# A nanobody against an Alicyclobacillus response regulator

The target is a two-component transcriptional regulator of the winged helix family from Alicyclobacillus.

Target sequence: MRILLVEDDRGLSQALAELLREESFQVDVAYDGEEGLYLAETAVYDALVVDVMLPGLSGYDLVRTLRDKRVHVPVLFLTALGDVDHRVQGLNAGGDDYLPKPFATEEFLARLRALLRRNRELGTDLTLRSGSLVLDPLARRAAFGDEPLKLSDKEFDLLEYLLSHRGQILTRERIFNRVWGIHSDVMDTTVDLYVHYLRKKLQPFGYDTAIRTVRNVGYMWSDA

Starting nanobody: QVQLVETGGGLVQPGGSLKLSCAASGSTSSIKAMGWYRQAPGKQRELVATMNIYGIYRSEDSVKGRFTISRDNAKNTVYLQMNSLKPEDTAVYYCNAGESNFLSDGYWGQGTQVTVSS

Predicted structure:
Amino acid sequence: MRILLVEDDRGLSQALAELLREESFQVDVAYDGEEGLYLAETAVYDALVVDVMLPGLSGYDLVRTLRDKRVHVPVLFLTALGDVDHRVQGLNAGGDDYLPKPFATEEFLARLRALLRRNRELGTDLTLRSGSLVLDPLARRAAFGDEPLKLSDKEFDLLEYLLSHRGQILTRERIFNRVWGIHSDVMDTTVDLYVHYLRKKLQPFGYDTAIRTVRNVGYMWSDA
Amino acid sequence: QVQLVETGGGLVQPGGSLKLSCAASGSTSSIKAMGWYRQAPGKQRELVATMNIYGIYRSEDSVKGRFTISRDNAKNTVYLQMNSLKPEDTAVYYCNAGESNFLSDGYWGQGTQVTVSS
């Protein structure tokens, strides 16, 4: 799962990114509202964590602009003030939840995971399913029934992204940005290569055909 | 070098309250987290609560709702407000300061005794 963190304080941003990465999230960071907006518009994020107080475009204005552009990614606001007035302001801006400072790490993770479950329309967990294939994003495990699927980190991230967007055509650029990150300098056939690796590992289970090539565009997961 | 000075320990009846204080001095610019550990007789030292300079904190399950950690960054001081004290909270409480955001390992105070007895 990939999170965009929008926080101008470099130290706080690093602390939150470390926390999220320990919990098996992929994290991109923006240090102001304009950069946050640019990255959020790529639509590769499962949730945003946005500080309300940002230089330039405020966290509220960032989210309002995203909603005006019909980007509906769930947003957790971080606030310096824990009163009701900030909650109302954030709801009017289109935020989904709020966390005042100081806060417990467990509360931060619990609120974020609740948003992620709602965004994927999942019940009590984040598990992705296609036929007999089951993928657990936080445990970073995939299996066919009792038979585990041995994936590299990038193969796992690719499978998760395809499954979470089944029936949707994903461009090579979106897949690359999601799995390798927006700041990667390498632009080549890496997406095609990893789709090939993933198809090879799915073939013993007959699921290699679930990854459809859309010529000159990208890839799509179709339930068999 | 960092020096940690603890205050606020003592004897209290069950259900009572104490507030521990720990001030850091010396080369404090690299400190990212401060917190409290405790060691009861015959037990291992255990984390009670830690807070980083950004106000993100962790606490042991047995003290949640009763103990509150806070910081004054300007004074390089961490506090532990201990309410609803129980005999099992009896321990030496150690201040800790470290360079990690969520692991308080580095410098230790001398410890302050907290005794909860009826």

The site spans a helix that includes target residues G11, L12, A15 and L19, and a loop, K101 to A104, leading into helical T105 and E106. Numbering is sequential along each chain rather than following an antibody scheme.

All structures and outcomes here come from computation, not measurement. Each design is built on and compared with the best so far, called the reference.

## CDR2 and CDR3 across the site

What does Y54V/R58Y do? In the binder's CDR2, Y54 rests on target G11, L12 and A15, and R58 on T105. The pair is predicted to be strongly deleterious, with no reliable binding pose. Valine may be too short to cover the helix, though losing the arginine could also matter.

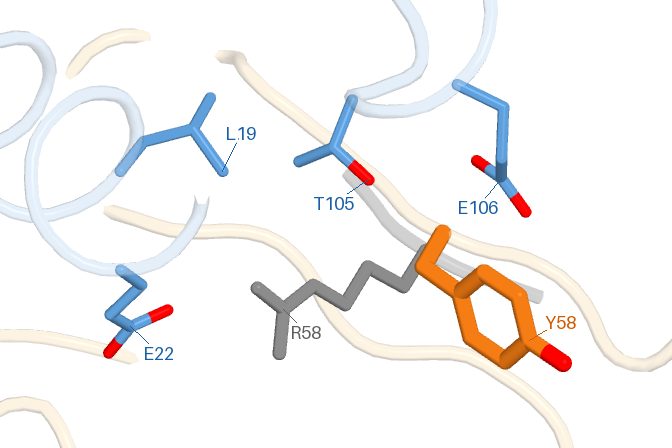
R58Y overlaid on the reference pose near target E22 and T105, with the old side chain gray, the new one orange and target residues blue. Only one of the repeated predictions is pictured each time, with dashes for its possible hydrogen bonds; the text follows the consensus of the predictions, so the two can differ.

How does N101P/F102Y fare in CDR3? Binder N101 touches target A15 and hydrogen-bonds to E18, while F102 lies against A15, L19 and T105. This design is far less likely to bind, by the model, which cannot place it confidently. Proline lacks asparagine's hydrogen-bond donors and may distort the loop.

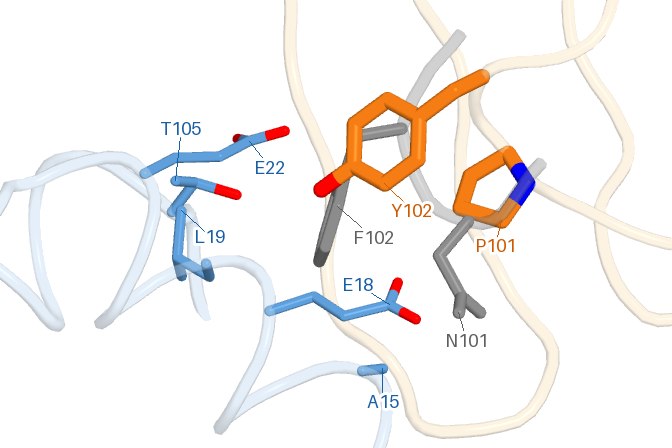
N101P/F102Y beside target A15, E18 and L19.

What about Y54A/Y57I? Binder Y54 meets the helix, while Y57 covers target P102, F103 and A104 and forms backbone hydrogen bonds with F103 and T105. The predicted effect is severely deleterious, and no convincing complex emerges. Removing both rings probably strips away too much packing surface.

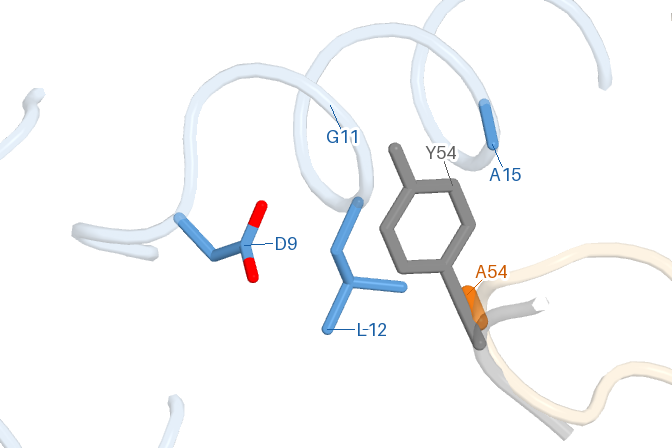
Y54A overlaid on the reference pose near target G11, L12 and A15.

What follows from N52I/Y57H? Binder N52 only grazes target A15, whereas Y57 lies along the loop. The model makes binding much less likely and leaves the pose uncertain. A smaller, more polar ring may suit the nonpolar loop poorly, or isoleucine may disturb CDR2's shape.

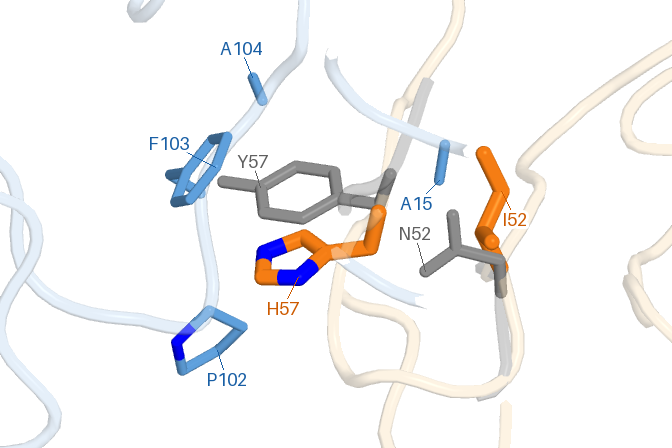
N52I/Y57H overlaid on the reference pose near target A15 and P102 to A104.

How does G55Y/F102Y compare? Binder G55 makes a backbone hydrogen bond with target F103, and F102 sits on A15, L19 and T105. This design is more likely to bind, by the model, and becomes the reference. Y55 keeps the backbone bond and adds packing on target P102, while Y102 keeps its contacts and adds a hydrogen bond to the backbone of A15. Rings pack well on proline, but either replacement could be responsible. The same F102Y in the earlier design suggests that proline was the problem there.

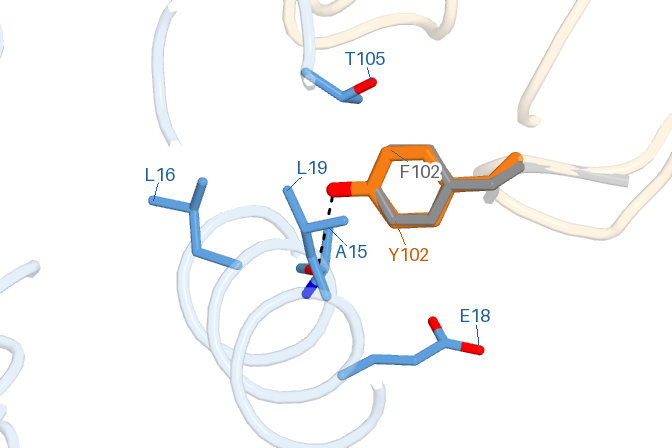
F102Y among target A15, L19 and T105.

What happens with Y55G/N101F? Binder Y55 leans on target P102, and N101 now touches just A15. The combination is predicted to be highly deleterious. G55 retains the backbone bond but loses P102, and F101 reaches Q14 and A15. Binder Y54 also trades its A15 contact for hydrogen bonds to D9 and the L12 backbone. Uncovering the proline may outweigh these additions, though F101 could share the blame.

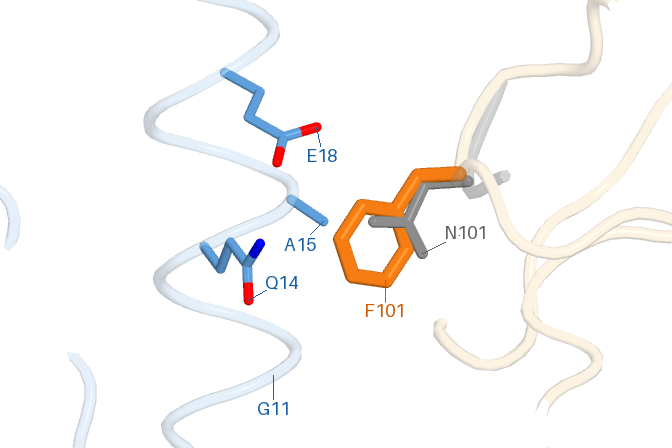
N101F beside target Q14 and A15.

## CDR2 along the target loop

What is the effect of Y55F/Y57F? These binder tyrosines together cover target P102 to A104. Removing their hydroxyls is predicted to be neutral, and the reference stays. Both phenylalanines preserve the packing and backbone bonds, suggesting that the rings do the work.

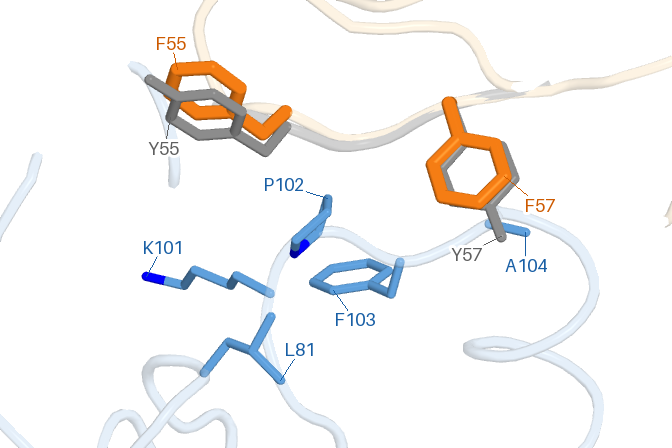
Y55F/Y57F along target P102, F103 and A104.

And Y54F/Y57Q? Binder Y54 contacts target G11, L12 and A15, and Y57 the loop. Binding becomes far less likely in the model, with no dependable pose. Flexible, polar glutamine is probably a poor substitute for a ring, although the missing hydroxyl at 54 may contribute.

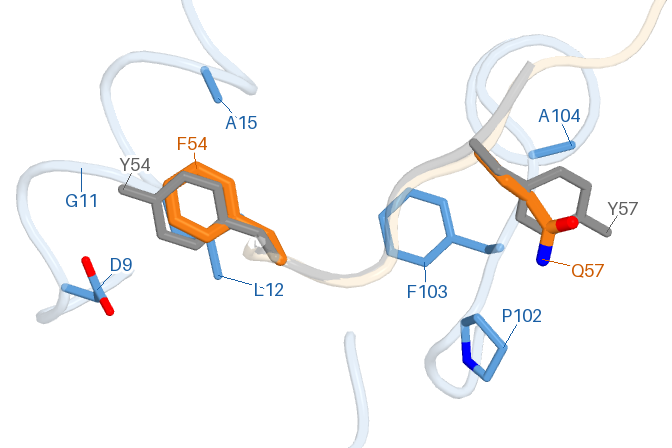
Y54F/Y57Q overlaid on the reference pose near target L12, A15 and P102 to A104.

Where does Y55R/I56Q lead? Binder Y55 touches target P102, and I56 nestles against L16, F103 and T105. The prediction is strongly deleterious, and the nanobody finds no settled position. Glutamine would put an amide into a largely greasy patch, and arginine would bring positive charge near target K101. Either could be costly.

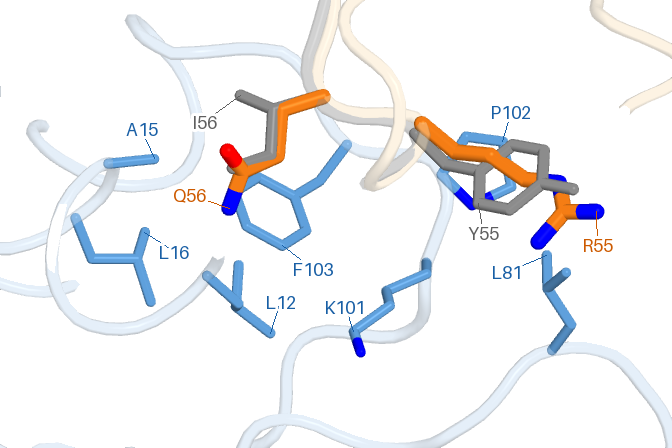
Y55R/I56Q overlaid on the reference pose near target L16, K101, P102 and F103.

How do histidines fare in Y54H/Y102H? Both binder tyrosines lie on the helix, Y54 by target G11 and L12, and Y102 by A15 and L19. By the model, this design is much less likely to bind, and its placement is unreliable. Histidine may be too small and polar for one or both spots.

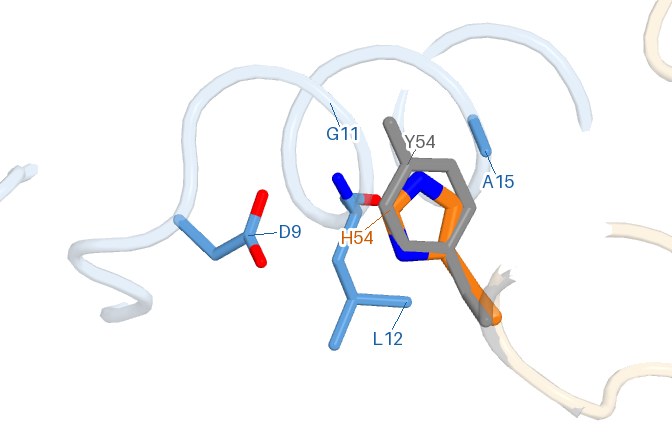
Y54H near target D9, G11, L12 and A15.

What does Y55L/I56L change? Binder Y55 covers target P102, next to I56 on L16, F103 and T105. The replacements are predicted to be very deleterious, yielding no trustworthy pose. Both leucines are hydrophobic, so shape is the likelier issue: leucine lacks a flat ring and branches farther out than isoleucine.

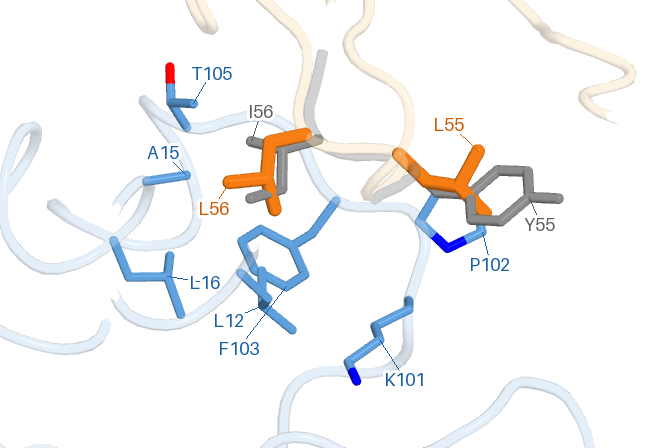
Y55L/I56L near target L16, P102 and F103.

## The target helix and the neighbouring loop

What comes of N101W/L103K? In CDR3, N101 touches target A15, and L103 has no consistent target contact. This pair is predicted to be beneficial and becomes the reference. W101 spreads over G11, Q14 and A15, while K103 just brushes E22. Binder Y54 leaves A15, packs on D9 and hydrogen-bonds to D9 and the L12 backbone.

Small glycine and alanine plausibly leave room for tryptophan's broad ring, and lysine may complement the nearby acid, but their contributions cannot be separated. Y54 gained the same bonds with Y55G/N101F, so those alone do not explain the result.

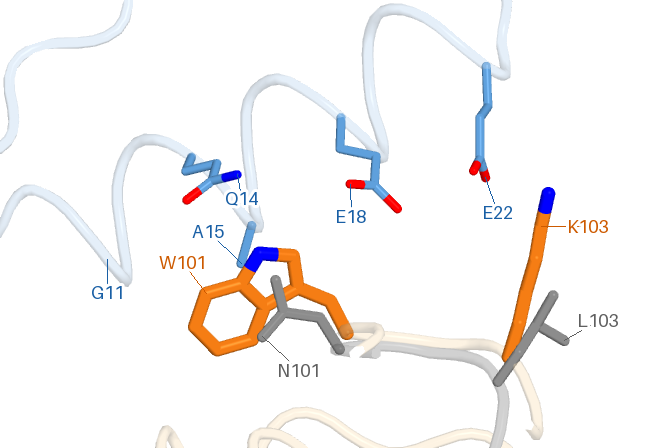
N101W/L103K beside target G11, Q14, A15 and E22.

What about Y55H/Y102F? Binder Y55 rests on target P102, and Y102 hydrogen-bonds to the A15 backbone. The predicted effect is neutral, leaving the reference in place. H55 maintains the proline contact and backbone bond, while F102 loses its hydrogen bond but still packs on A15, L19 and T105. That hydroxyl seems dispensable, hinting that the ring at 55 drove the gain from G55Y/F102Y.

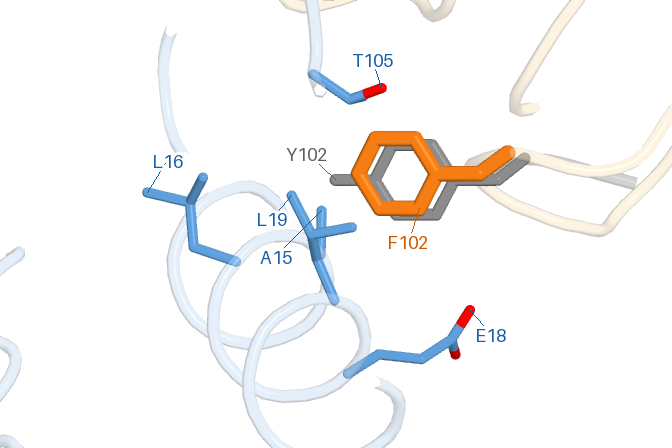
Y102F among target A15, L19 and T105.

How does M51L/Y57H turn out? Binder M51 only skims target P102, while Y57 spans P102 to A104. This design is far less likely to bind, by the model, and has no credible pose. A second large drop with Y57H points toward histidine, although it never appears alone.

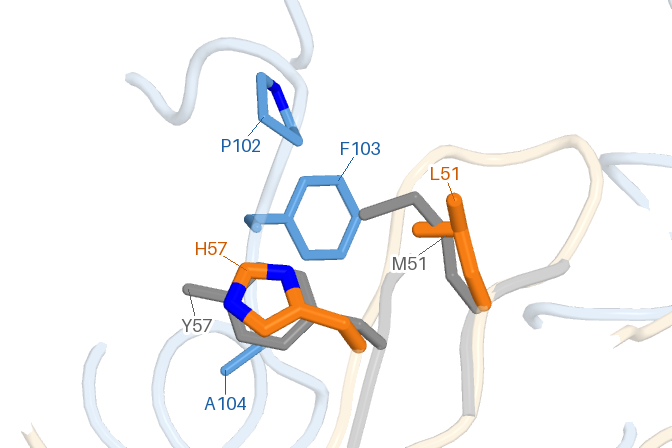
M51L/Y57H overlaid on the reference pose near target P102, F103 and A104.

What happens with Y54L/R58E? Binder Y54 packs on target D9, G11 and L12 and makes two hydrogen bonds, while R58 touches T105 and now forms a salt bridge with E22. The change is predicted to be sharply deleterious, with the binding geometry unresolved. Leucine cannot make tyrosine's side-chain hydrogen bonds, and glutamate would likely repel E22.

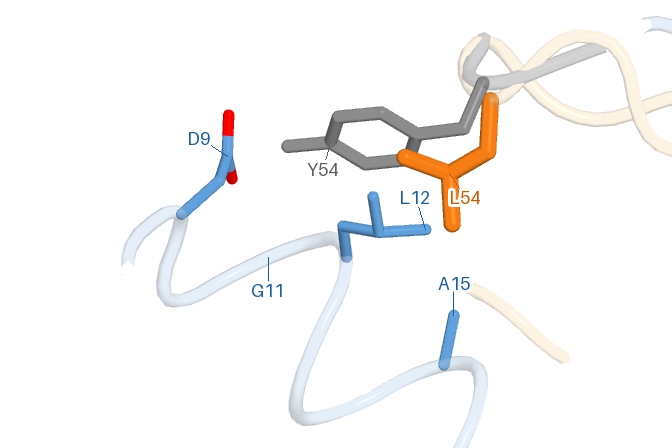
Y54L overlaid on the reference pose near target D9, G11 and L12.

What does Y54Q/Y55F do? Binder Y54 sits by target D9, G11 and L12, and Y55 on P102. Modelled binding is much less likely. Q54 hydrogen-bonds to target D9 and K101 and touches L12, but loses the packing on D9 and G11 and the L12 backbone bond. F55 keeps its contacts and adds L81. Since Y55F was tolerated earlier, glutamine is the likelier cause: polar contacts apparently cannot replace the ring.

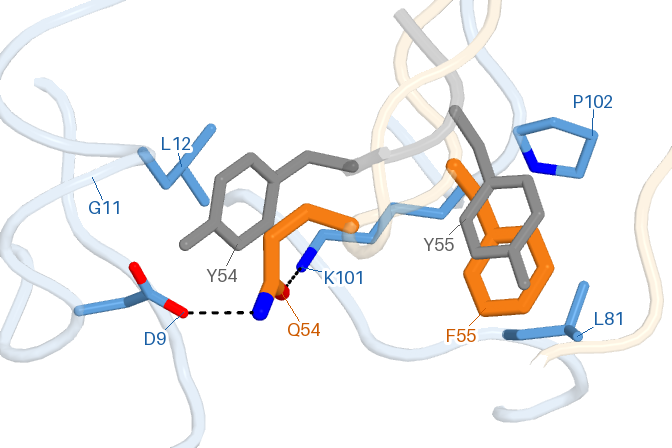
Y54Q/Y55F near target D9, L12, L81, K101 and P102.

## What this target wants

The best design carries G55Y/N101W/F102Y/L103K. By the model it is far more likely to bind than the starting nanobody, though confidence in its interface is only moderate.

Final nanobody: QVQLVETGGGLVQPGGSLKLSCAASGSTSSIKAMGWYRQAPGKQRELVATMNIYYIYRSEDSVKGRFTISRDNAKNTVYLQMNSLKPEDTAVYYCNAGESWYKSDGYWGQGTQVTVSS

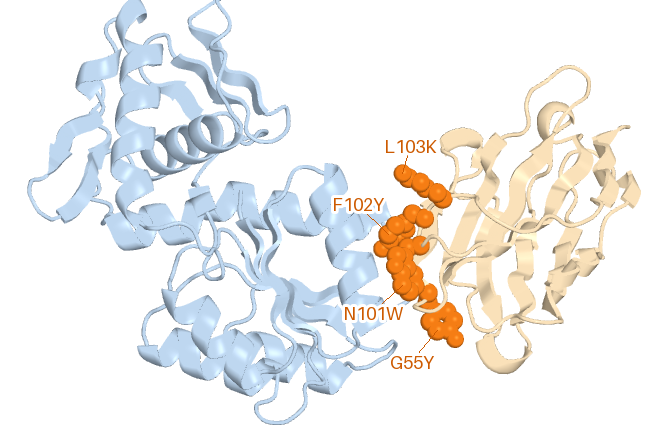
The final complex, with the target pale blue, the binder pale orange and side chains that differ from the start as orange spheres.

Along the target loop, the predictions favor backbone pairing supported by rings: tyrosine, phenylalanine or histidine at binder 55, and tyrosine or phenylalanine at 57. Between them, isoleucine at 56 fits target L16 and F103.

On the helix, they favor tyrosine at binder 54, tyrosine or phenylalanine at 102, and tryptophan at 101 paired with lysine at 103. Binder R58 and K64 supply positive charges for target E22 and E106, though K64 is never varied.

The predictions argue against replacing Y54 or I56, dropping the ring at 55, putting polar or aliphatic side chains at 57, placing proline at 101, or giving up R58. Because every design pairs two replacements, these preferences for individual positions remain inferences.